Client: My target is listed as preprotein translocase subunit TatB, from Bacillota: MVDARGCSCPEPVIMIKKALSSKESRYEMMVDSKNALENVTRFVKGEGYDVVVTEENGEYKLVITK

The starting design is an antibody Fv with a heavy and a light chain: VH: QVQLVQSGAEVKKPGASVKVSCKASGYTFTSNDINWMRQAPGQGLEWMGWINPDKGTPTYADKFQGRVTFTLDTSISTAYMELSRLRSDDTAVYYCAREDSKTFALDYWGQGTLVTVSS VL: DVVMTQSPLSLPVTLGQPASISCRSSQSVQYGEINYLLHWYLQKPGQSPQLLIYLVSNRASGVPDRFSGSGSGTDFTLKISRVEAEDVGVYYCMQVLHLPNTFGQGTKLEIK

Folding the sequences together gives this model.
Amino acid sequence: MVDARGCSCPEPVIMIKKALSSKESRYEMMVDSKNALENVTRFVKGEGYDVVVTEENGEYKLVITK
Amino acid sequence: QVQLVQSGAEVKKPGASVKVSCKASGYTFTSNDINWMRQAPGQGLEWMGWINPDKGTPTYADKFQGRVTFTLDTSISTAYMELSRLRSDDTAVYYCAREDSKTFALDYWGQGTLVTVSS
Amino acid sequence: DVVMTQSPLSLPVTLGQPASISCRSSQSVQYGEINYLLHWYLQKPGQSPQLLIYLVSNRASGVPDRFSGSGSGTDFTLKISRVEAEDVGVYYCMQVLHLPNTFGQGTKLEIK
């Protein structure tokens, strides 16, 4: 679980980049802005992952899978 | 003041291993990743990987996978890089550097450690 | 791996004249719509590298305002408005979006 709520750019993208270095098949991440959601989604899709987003109380949970 | 102090120069024979230390001071050691780079004589900088000192989790550039190990001793705020099965083309200055937690740039560097590999 | 290509590799400059160093990435290093994970370092003779510019255009602490960075897409530029003797050294760009992190090959700035 990568928790990037309260983080500003470029933190959320770097945090998920570093998590992806473990080369697991599934990751979960929390962000709290649409900008962070968009930037992380673009990055992980460019790395070949699929992403499913759930919005709750103005926060976003990303499930990132290969 | 943030400072990274590395161990002294080493001379090694091919096939040996070397372990370079990097002692951090002036900040909370677990708050920032430590990156390792090297620079062969007259050459440019090459990124070797990083270690997360909070989790102890290393990441290695593929080129060094299987020969390099990053470790920590958090009780003395020290990171280590060990390179095994040394070859003459491993002769280089090895650097540790702190990664800034906001910008992810390498904002403080150690003084470098010359490792010479020769017969 | 993302290849960072610097030009020129050697840059002789007369004191007080401007200098410009190009860095080109083989892939986009974009992390946001207009934001790029690209840093610049200076290695003065006999010293460790030091951070000069972070995130394309932000000067590190203590870096004089004669240094500026710009760029977008895959093309980035470091400029020195008036070169001083203390600016001698090797300049490196670095991308940190794609693993492995990669440096340019360096640009050696010399006073002629």

How does it sit on the target?

Consultant: The structures and binding changes I describe are all computed, with nothing measured in a lab. Numbering is sequential along each chain and follows no antibody scheme.

The Fv covers a mostly helical patch bearing two lysines, target K17 and K18. Heavy D33 and E99 form salt bridges with K18, light N101 hydrogen-bonds to K17, and light V96 adds a backbone hydrogen bond with K17. Heavy W50 lies against both lysines. Light L99 rests on target K17 and S21, and heavy T59 touches and hydrogen-bonds to that serine.

The rest is largely nonpolar. Light Y31 covers target C9, P10 and V13, light L37 meets target P10 and I14, light L55 touches target P10, and light L97 leans on target F43. Heavy F104 lies over target P10, E11 and I14. There is also a pair of like charges, light E33 close to target E38.

Client: What does heavy P58A do?

Consultant: It is predicted to be harmless, with no real gain. Neither proline nor alanine keeps a contact with the target from this CDR-H2 position. A salt bridge appears between heavy D62 and target K23, but brings no evident advantage. The starting design remains the incumbent, meaning the best so far and the one that receives the next mutation.

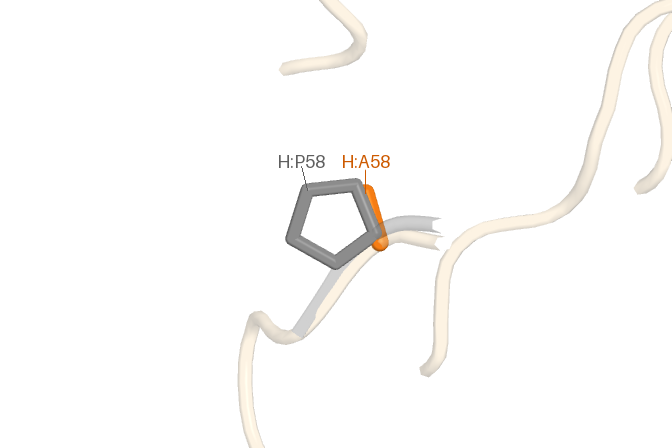
Heavy P58A, with the old side chain gray and the new one orange; target residues, blue in the close-ups, are too distant to appear here. Each close-up shows one of several predicted models, with close polar atoms joined by dashes; the discussion ignores those that don't recur across predictions.

Client: And light I34N, in CDR-L1?

Consultant: This mutant is a better predicted binder and becomes the incumbent. Neither residue engages the target consistently, so the contacts do not explain the gain. Possibly a polar side chain suits this part of the loop better than a greasy one.

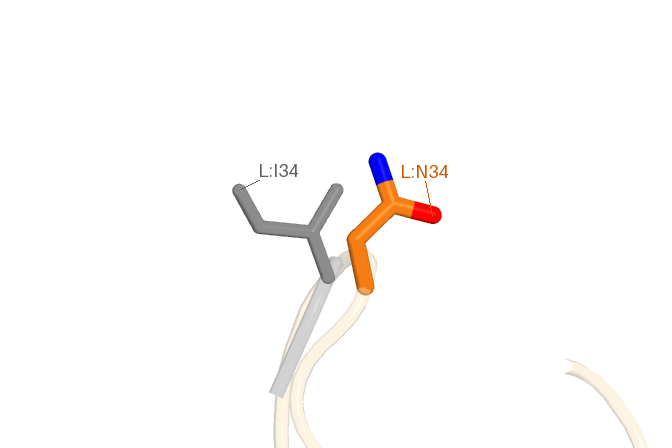
Light I34N, with no target residue near enough to draw.

Client: How does light N101Y fare?

Consultant: It is predicted to be harmful and is set aside. Tyrosine still hydrogen-bonds to target K17 from CDR-L3, as asparagine does. However, heavy W50 and light L99 both lose their packing against that lysine, and the incumbent's salt bridge from heavy K102 to target E11 disappears. The larger ring may disturb the way its neighbours close around the lysine.

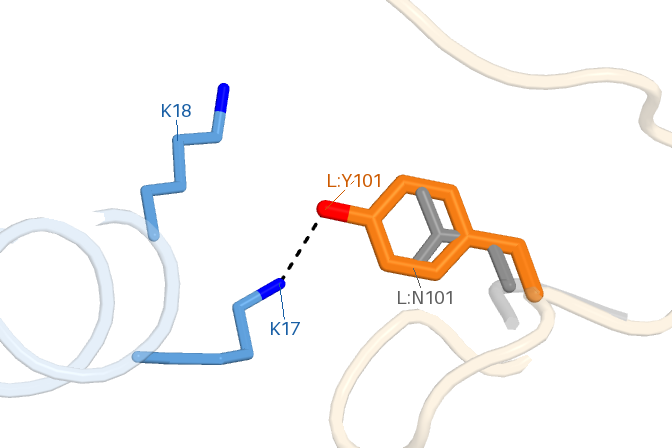
Light N101Y beside target K17 and K18.

Client: What about light L97N, in the same loop?

Consultant: That gives a far poorer predicted binder, so leucine stays. Leucine lies against target F43, a natural pairing of a hydrocarbon side chain with an aromatic ring. A polar amide probably makes a poor substitute, although the mutant cannot be placed reliably on the target and its contacts are unknown.

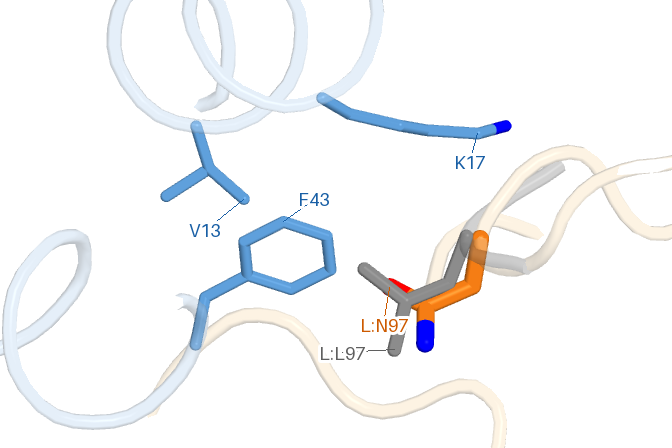
Light L97N with target V13, K17 and F43.

Client: What happens with light N101W?

Consultant: The mutant is a poorer predicted binder than the incumbent and is dropped. Asparagine offers a compact hydrogen bond to target K17, whereas with tryptophan no dependable binding arrangement emerges. Taken with the tyrosine result, this suggests there is little room for a large ring here.

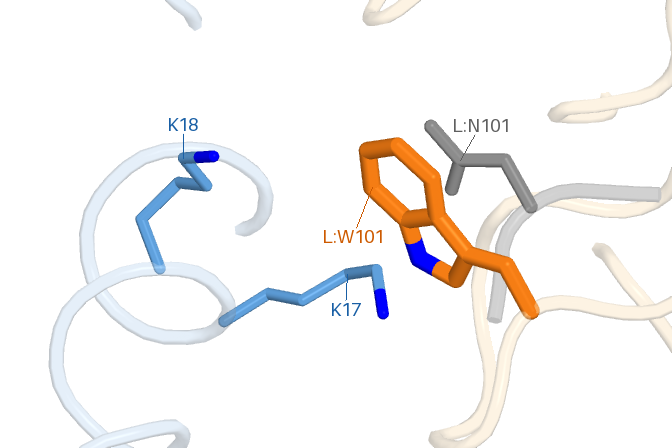
Light N101W beside target K17 and K18.

Client: And light G32V, in CDR-L1?

Consultant: It is predicted to be very harmful, and glycine is retained. The glycine only grazes target N39 and R42, and the valine mutant's position is too uncertain to read contacts from. A branched side chain might crowd the target, or the loop might need a backbone shape that glycine adopts more easily.

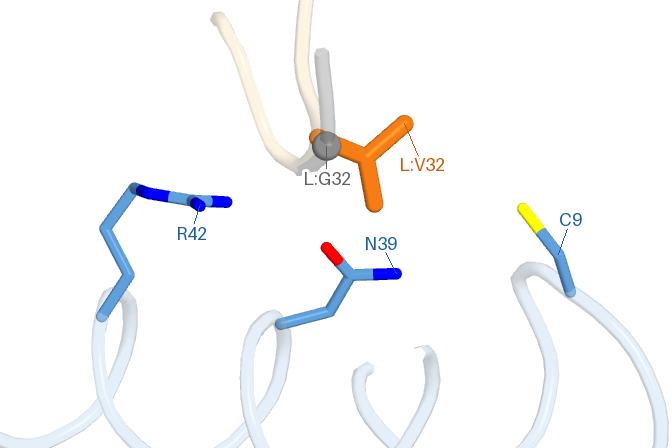
Light G32V with target C9, N39 and R42.

Client: How does light N101D compare?

Consultant: This is a far better predicted binder, and it takes over as the incumbent, with light I34N carried along. The hydrogen bond to target K17 becomes a salt bridge. Aspartate is almost the same size as asparagine, so it plausibly supplies a complementary charge without the crowding suspected for the aromatic rings. The gain comes despite losing the salt bridge between heavy K102 and target E11.

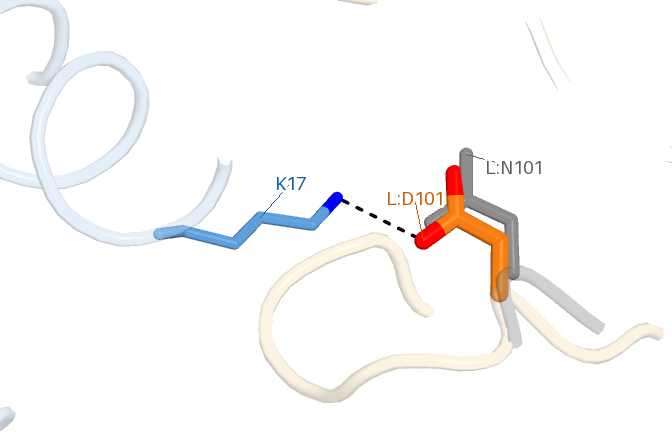
Light N101D beside target K17.

Client: What does light Y31I do?

Consultant: Predicted binding is much poorer, so tyrosine stays. Isoleucine touches the same target residues from CDR-L1, namely C9, P10 and V13, and adds a backbone hydrogen bond with target N39. Light N35 also comes against target C9, and heavy K102 regains its bridge to target E11. These contacts do not account for the loss. Perhaps a broad, flat ring fits this surface in a way that a branched side chain cannot.

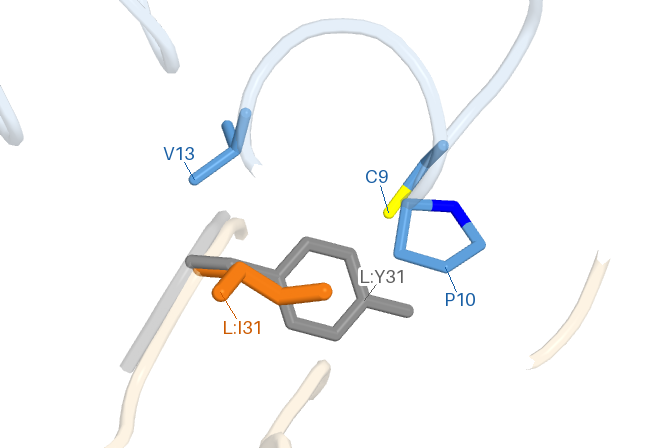
Light Y31I with target C9, P10 and V13.

Client: Over in CDR-H3, what about heavy E99Q?

Consultant: The mutation is predicted to be very harmful and is not kept. The salt bridge with target K18 gives way to a neutral hydrogen bond. Since glutamine has nearly the shape of glutamate, the missing negative charge is the likely cause.

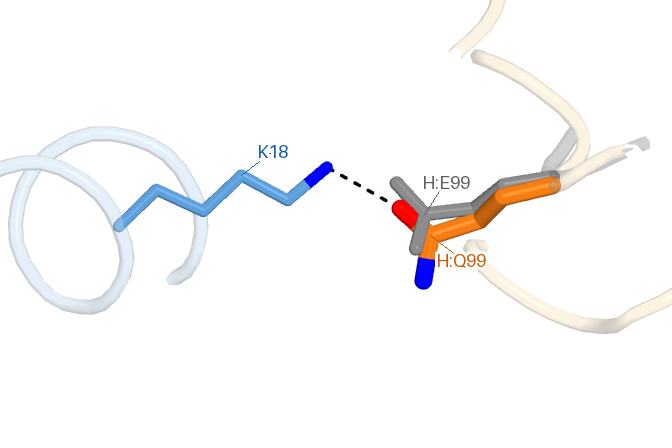
Heavy E99Q beside target K18.

Client: And heavy E99L?

Consultant: It too yields a far poorer predicted binder, leaving the incumbent in place. Where glutamate pairs with the charged tip of target K18, leucine hardly reaches the lysine. Its side chain offers neither a charge nor a hydrogen bond, which fits the idea that this position needs an acid.

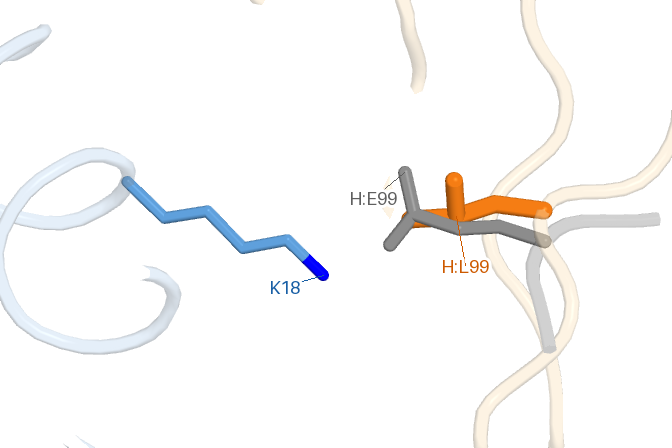
Heavy E99L beside target K18.

Client: How does heavy W50Y, in CDR-H2, turn out?

Consultant: The swap is predicted to be harmless but no improvement, so tryptophan remains. Tryptophan spans target K17 and K18, while tyrosine lies against K18 alone. The salt bridge from heavy D62 to target K23, present in this incumbent, is also lost. Apparently the smaller aromatic ring provides enough of the packing.

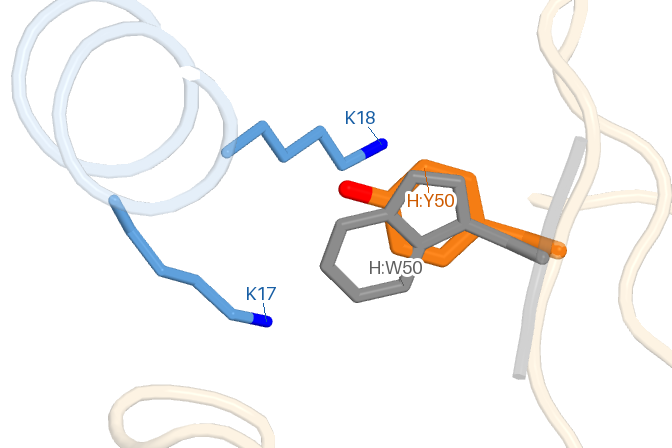
Heavy W50Y with target K17 and K18.

Client: What comes of heavy E99D?

Consultant: This mutant is a poorer predicted binder, though the drop is smaller than with glutamine or leucine. Aspartate preserves the salt bridge with target K18, but heavy F104 moves off target P10 and E11 and onto K17 and K18. I infer that the shorter acid makes CDR-H3 rearrange to reach its partner. Both charge and length seem to count, and glutamate stays.

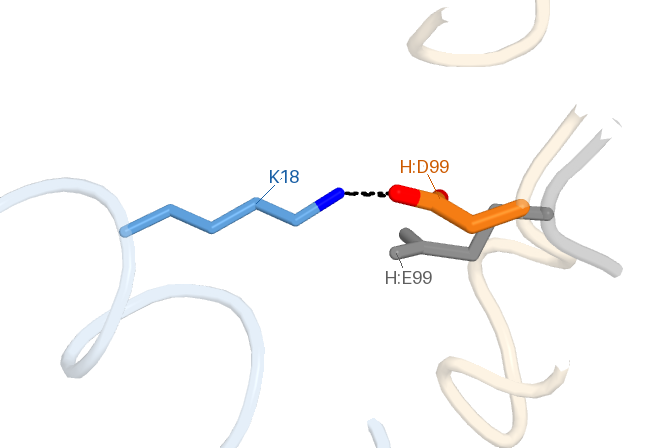
Heavy E99D beside target K18.

Client: And light N35G, back in CDR-L1?

Consultant: It is predicted to be helpful and joins light I34N/N101D in the incumbent. Neither asparagine nor glycine holds a lasting contact with the target. The bridge from heavy K102 to target E11 returns, but it comes and goes without tracking the outcomes, so it is a doubtful explanation. Glycine may simply let the loop settle more comfortably.

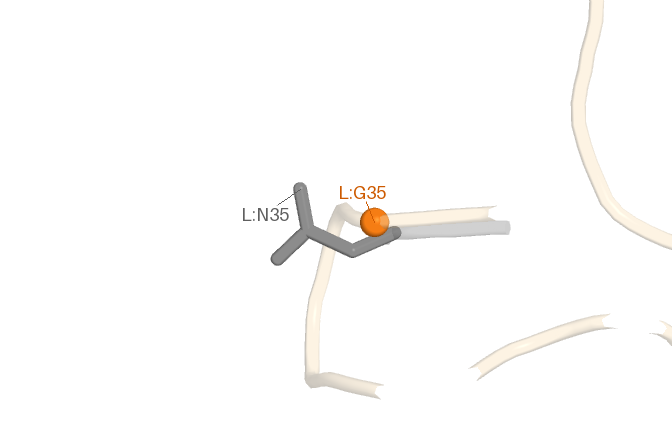
Light N35G, with no target residue near enough to draw.

Client: What does heavy F104G do?

Consultant: The result is a better predicted binder, which becomes the incumbent. Phenylalanine covers target P10, E11 and I14 from CDR-H3, whereas glycine merely brushes I14. Losing that packing does not explain an improvement. The ring might fit with some strain, or glycine might free the backbone, but both ideas are conjecture.

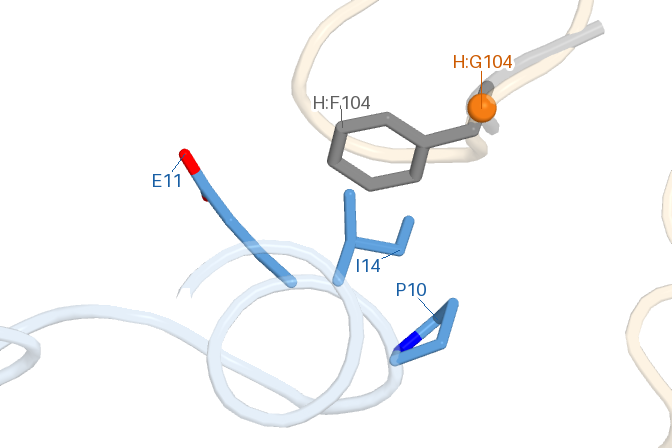
Heavy F104G with target P10, E11 and I14.

Client: What about heavy S101K, in that same loop?

Consultant: Predicted binding is essentially unchanged, and serine is kept. Both side chains make only glancing contact with target E11 and I14. Lysine could in principle pair with that glutamate, but no such bridge appears, perhaps because heavy K102 already serves as its partner.

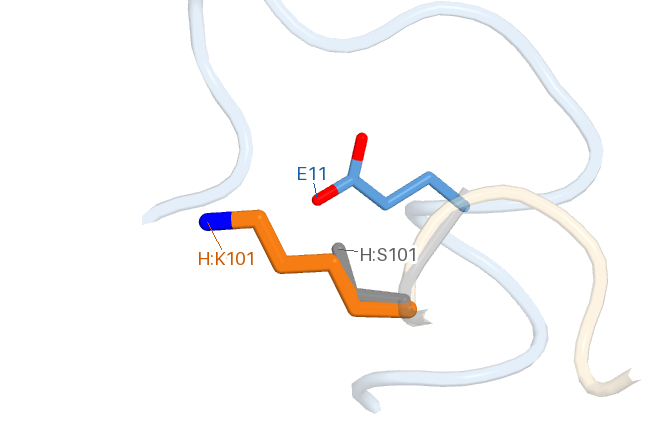
Heavy S101K beside target E11.

Client: How does heavy W50Y behave on the present incumbent?

Consultant: Again it is predicted to be harmless, and again it is not adopted. Tyrosine keeps the contact with target K18 and gives up the one with K17. This time heavy T59 also loses its packing against target S21. Similar outcomes in two backgrounds suggest that either ring can serve here.

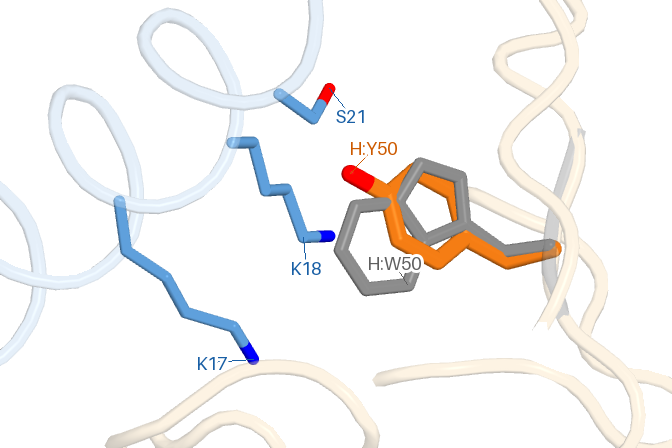
Heavy W50Y with target K17, K18 and S21.

Client: And light L55I, in CDR-L2?

Consultant: The mutant is about level with the incumbent as a predicted binder, so leucine stays. Both residues rest against target P10. They share a size and a nonpolar character, and this contact seems indifferent to where the side chain branches.

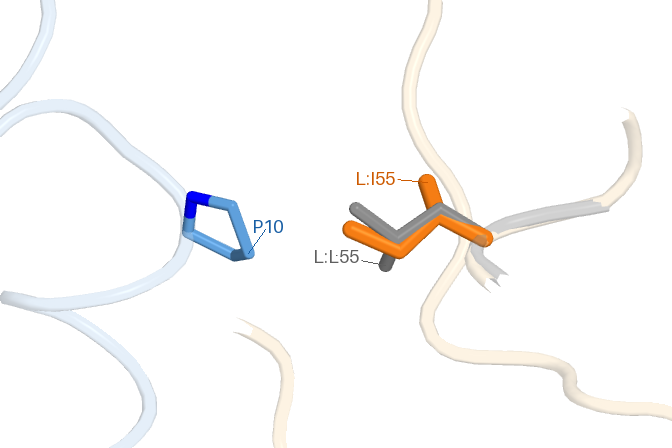
Light L55I beside target P10.

Client: Which design comes out best overall?

Consultant: The one carrying heavy F104G and light I34N/N35G/N101D: VH: QVQLVQSGAEVKKPGASVKVSCKASGYTFTSNDINWMRQAPGQGLEWMGWINPDKGTPTYADKFQGRVTFTLDTSISTAYMELSRLRSDDTAVYYCAREDSKTGALDYWGQGTLVTVSS VL: DVVMTQSPLSLPVTLGQPASISCRSSQSVQYGENGYLLHWYLQKPGQSPQLLIYLVSNRASGVPDRFSGSGSGTDFTLKISRVEAEDVGVYYCMQVLHLPDTFGQGTKLEIK

It is a far better predicted binder than the start, and its interface is modelled with confidence. Compared with the start, it has salt bridges from light D101 to target K17 and from heavy K102 to target E11, plus a hydrogen bond from light H98 to target E47.

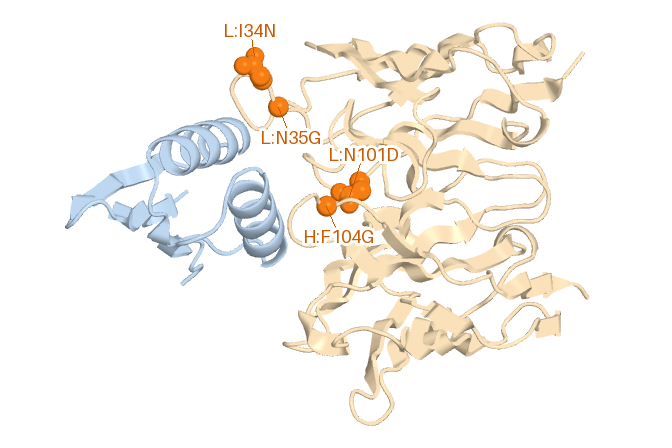
The whole final complex, with the target pale blue, the binder pale orange and the side chains that differ from the start as orange spheres.

Client: So what does this target want from a binder?

Consultant: Above all, the predictions favor acids facing its two lysines: aspartate at light 101 for target K17, and glutamate at heavy 99 for target K18, alongside heavy D33, which no mutant tests. They also favor tyrosine at light 31 over target C9, P10 and V13, and nonpolar leucine at light 97 against target F43. Tryptophan or tyrosine serves at heavy 50, as does leucine or isoleucine at light 55.

Where the loops have little direct contact, the predictions prefer glycine at light 32, light 35 and heavy 104, and asparagine at light 34, for less certain reasons. They argue against large rings at light 101, a neutral or shorter residue at heavy 99, isoleucine at light 31, valine at light 32 and a polar amide at light 97.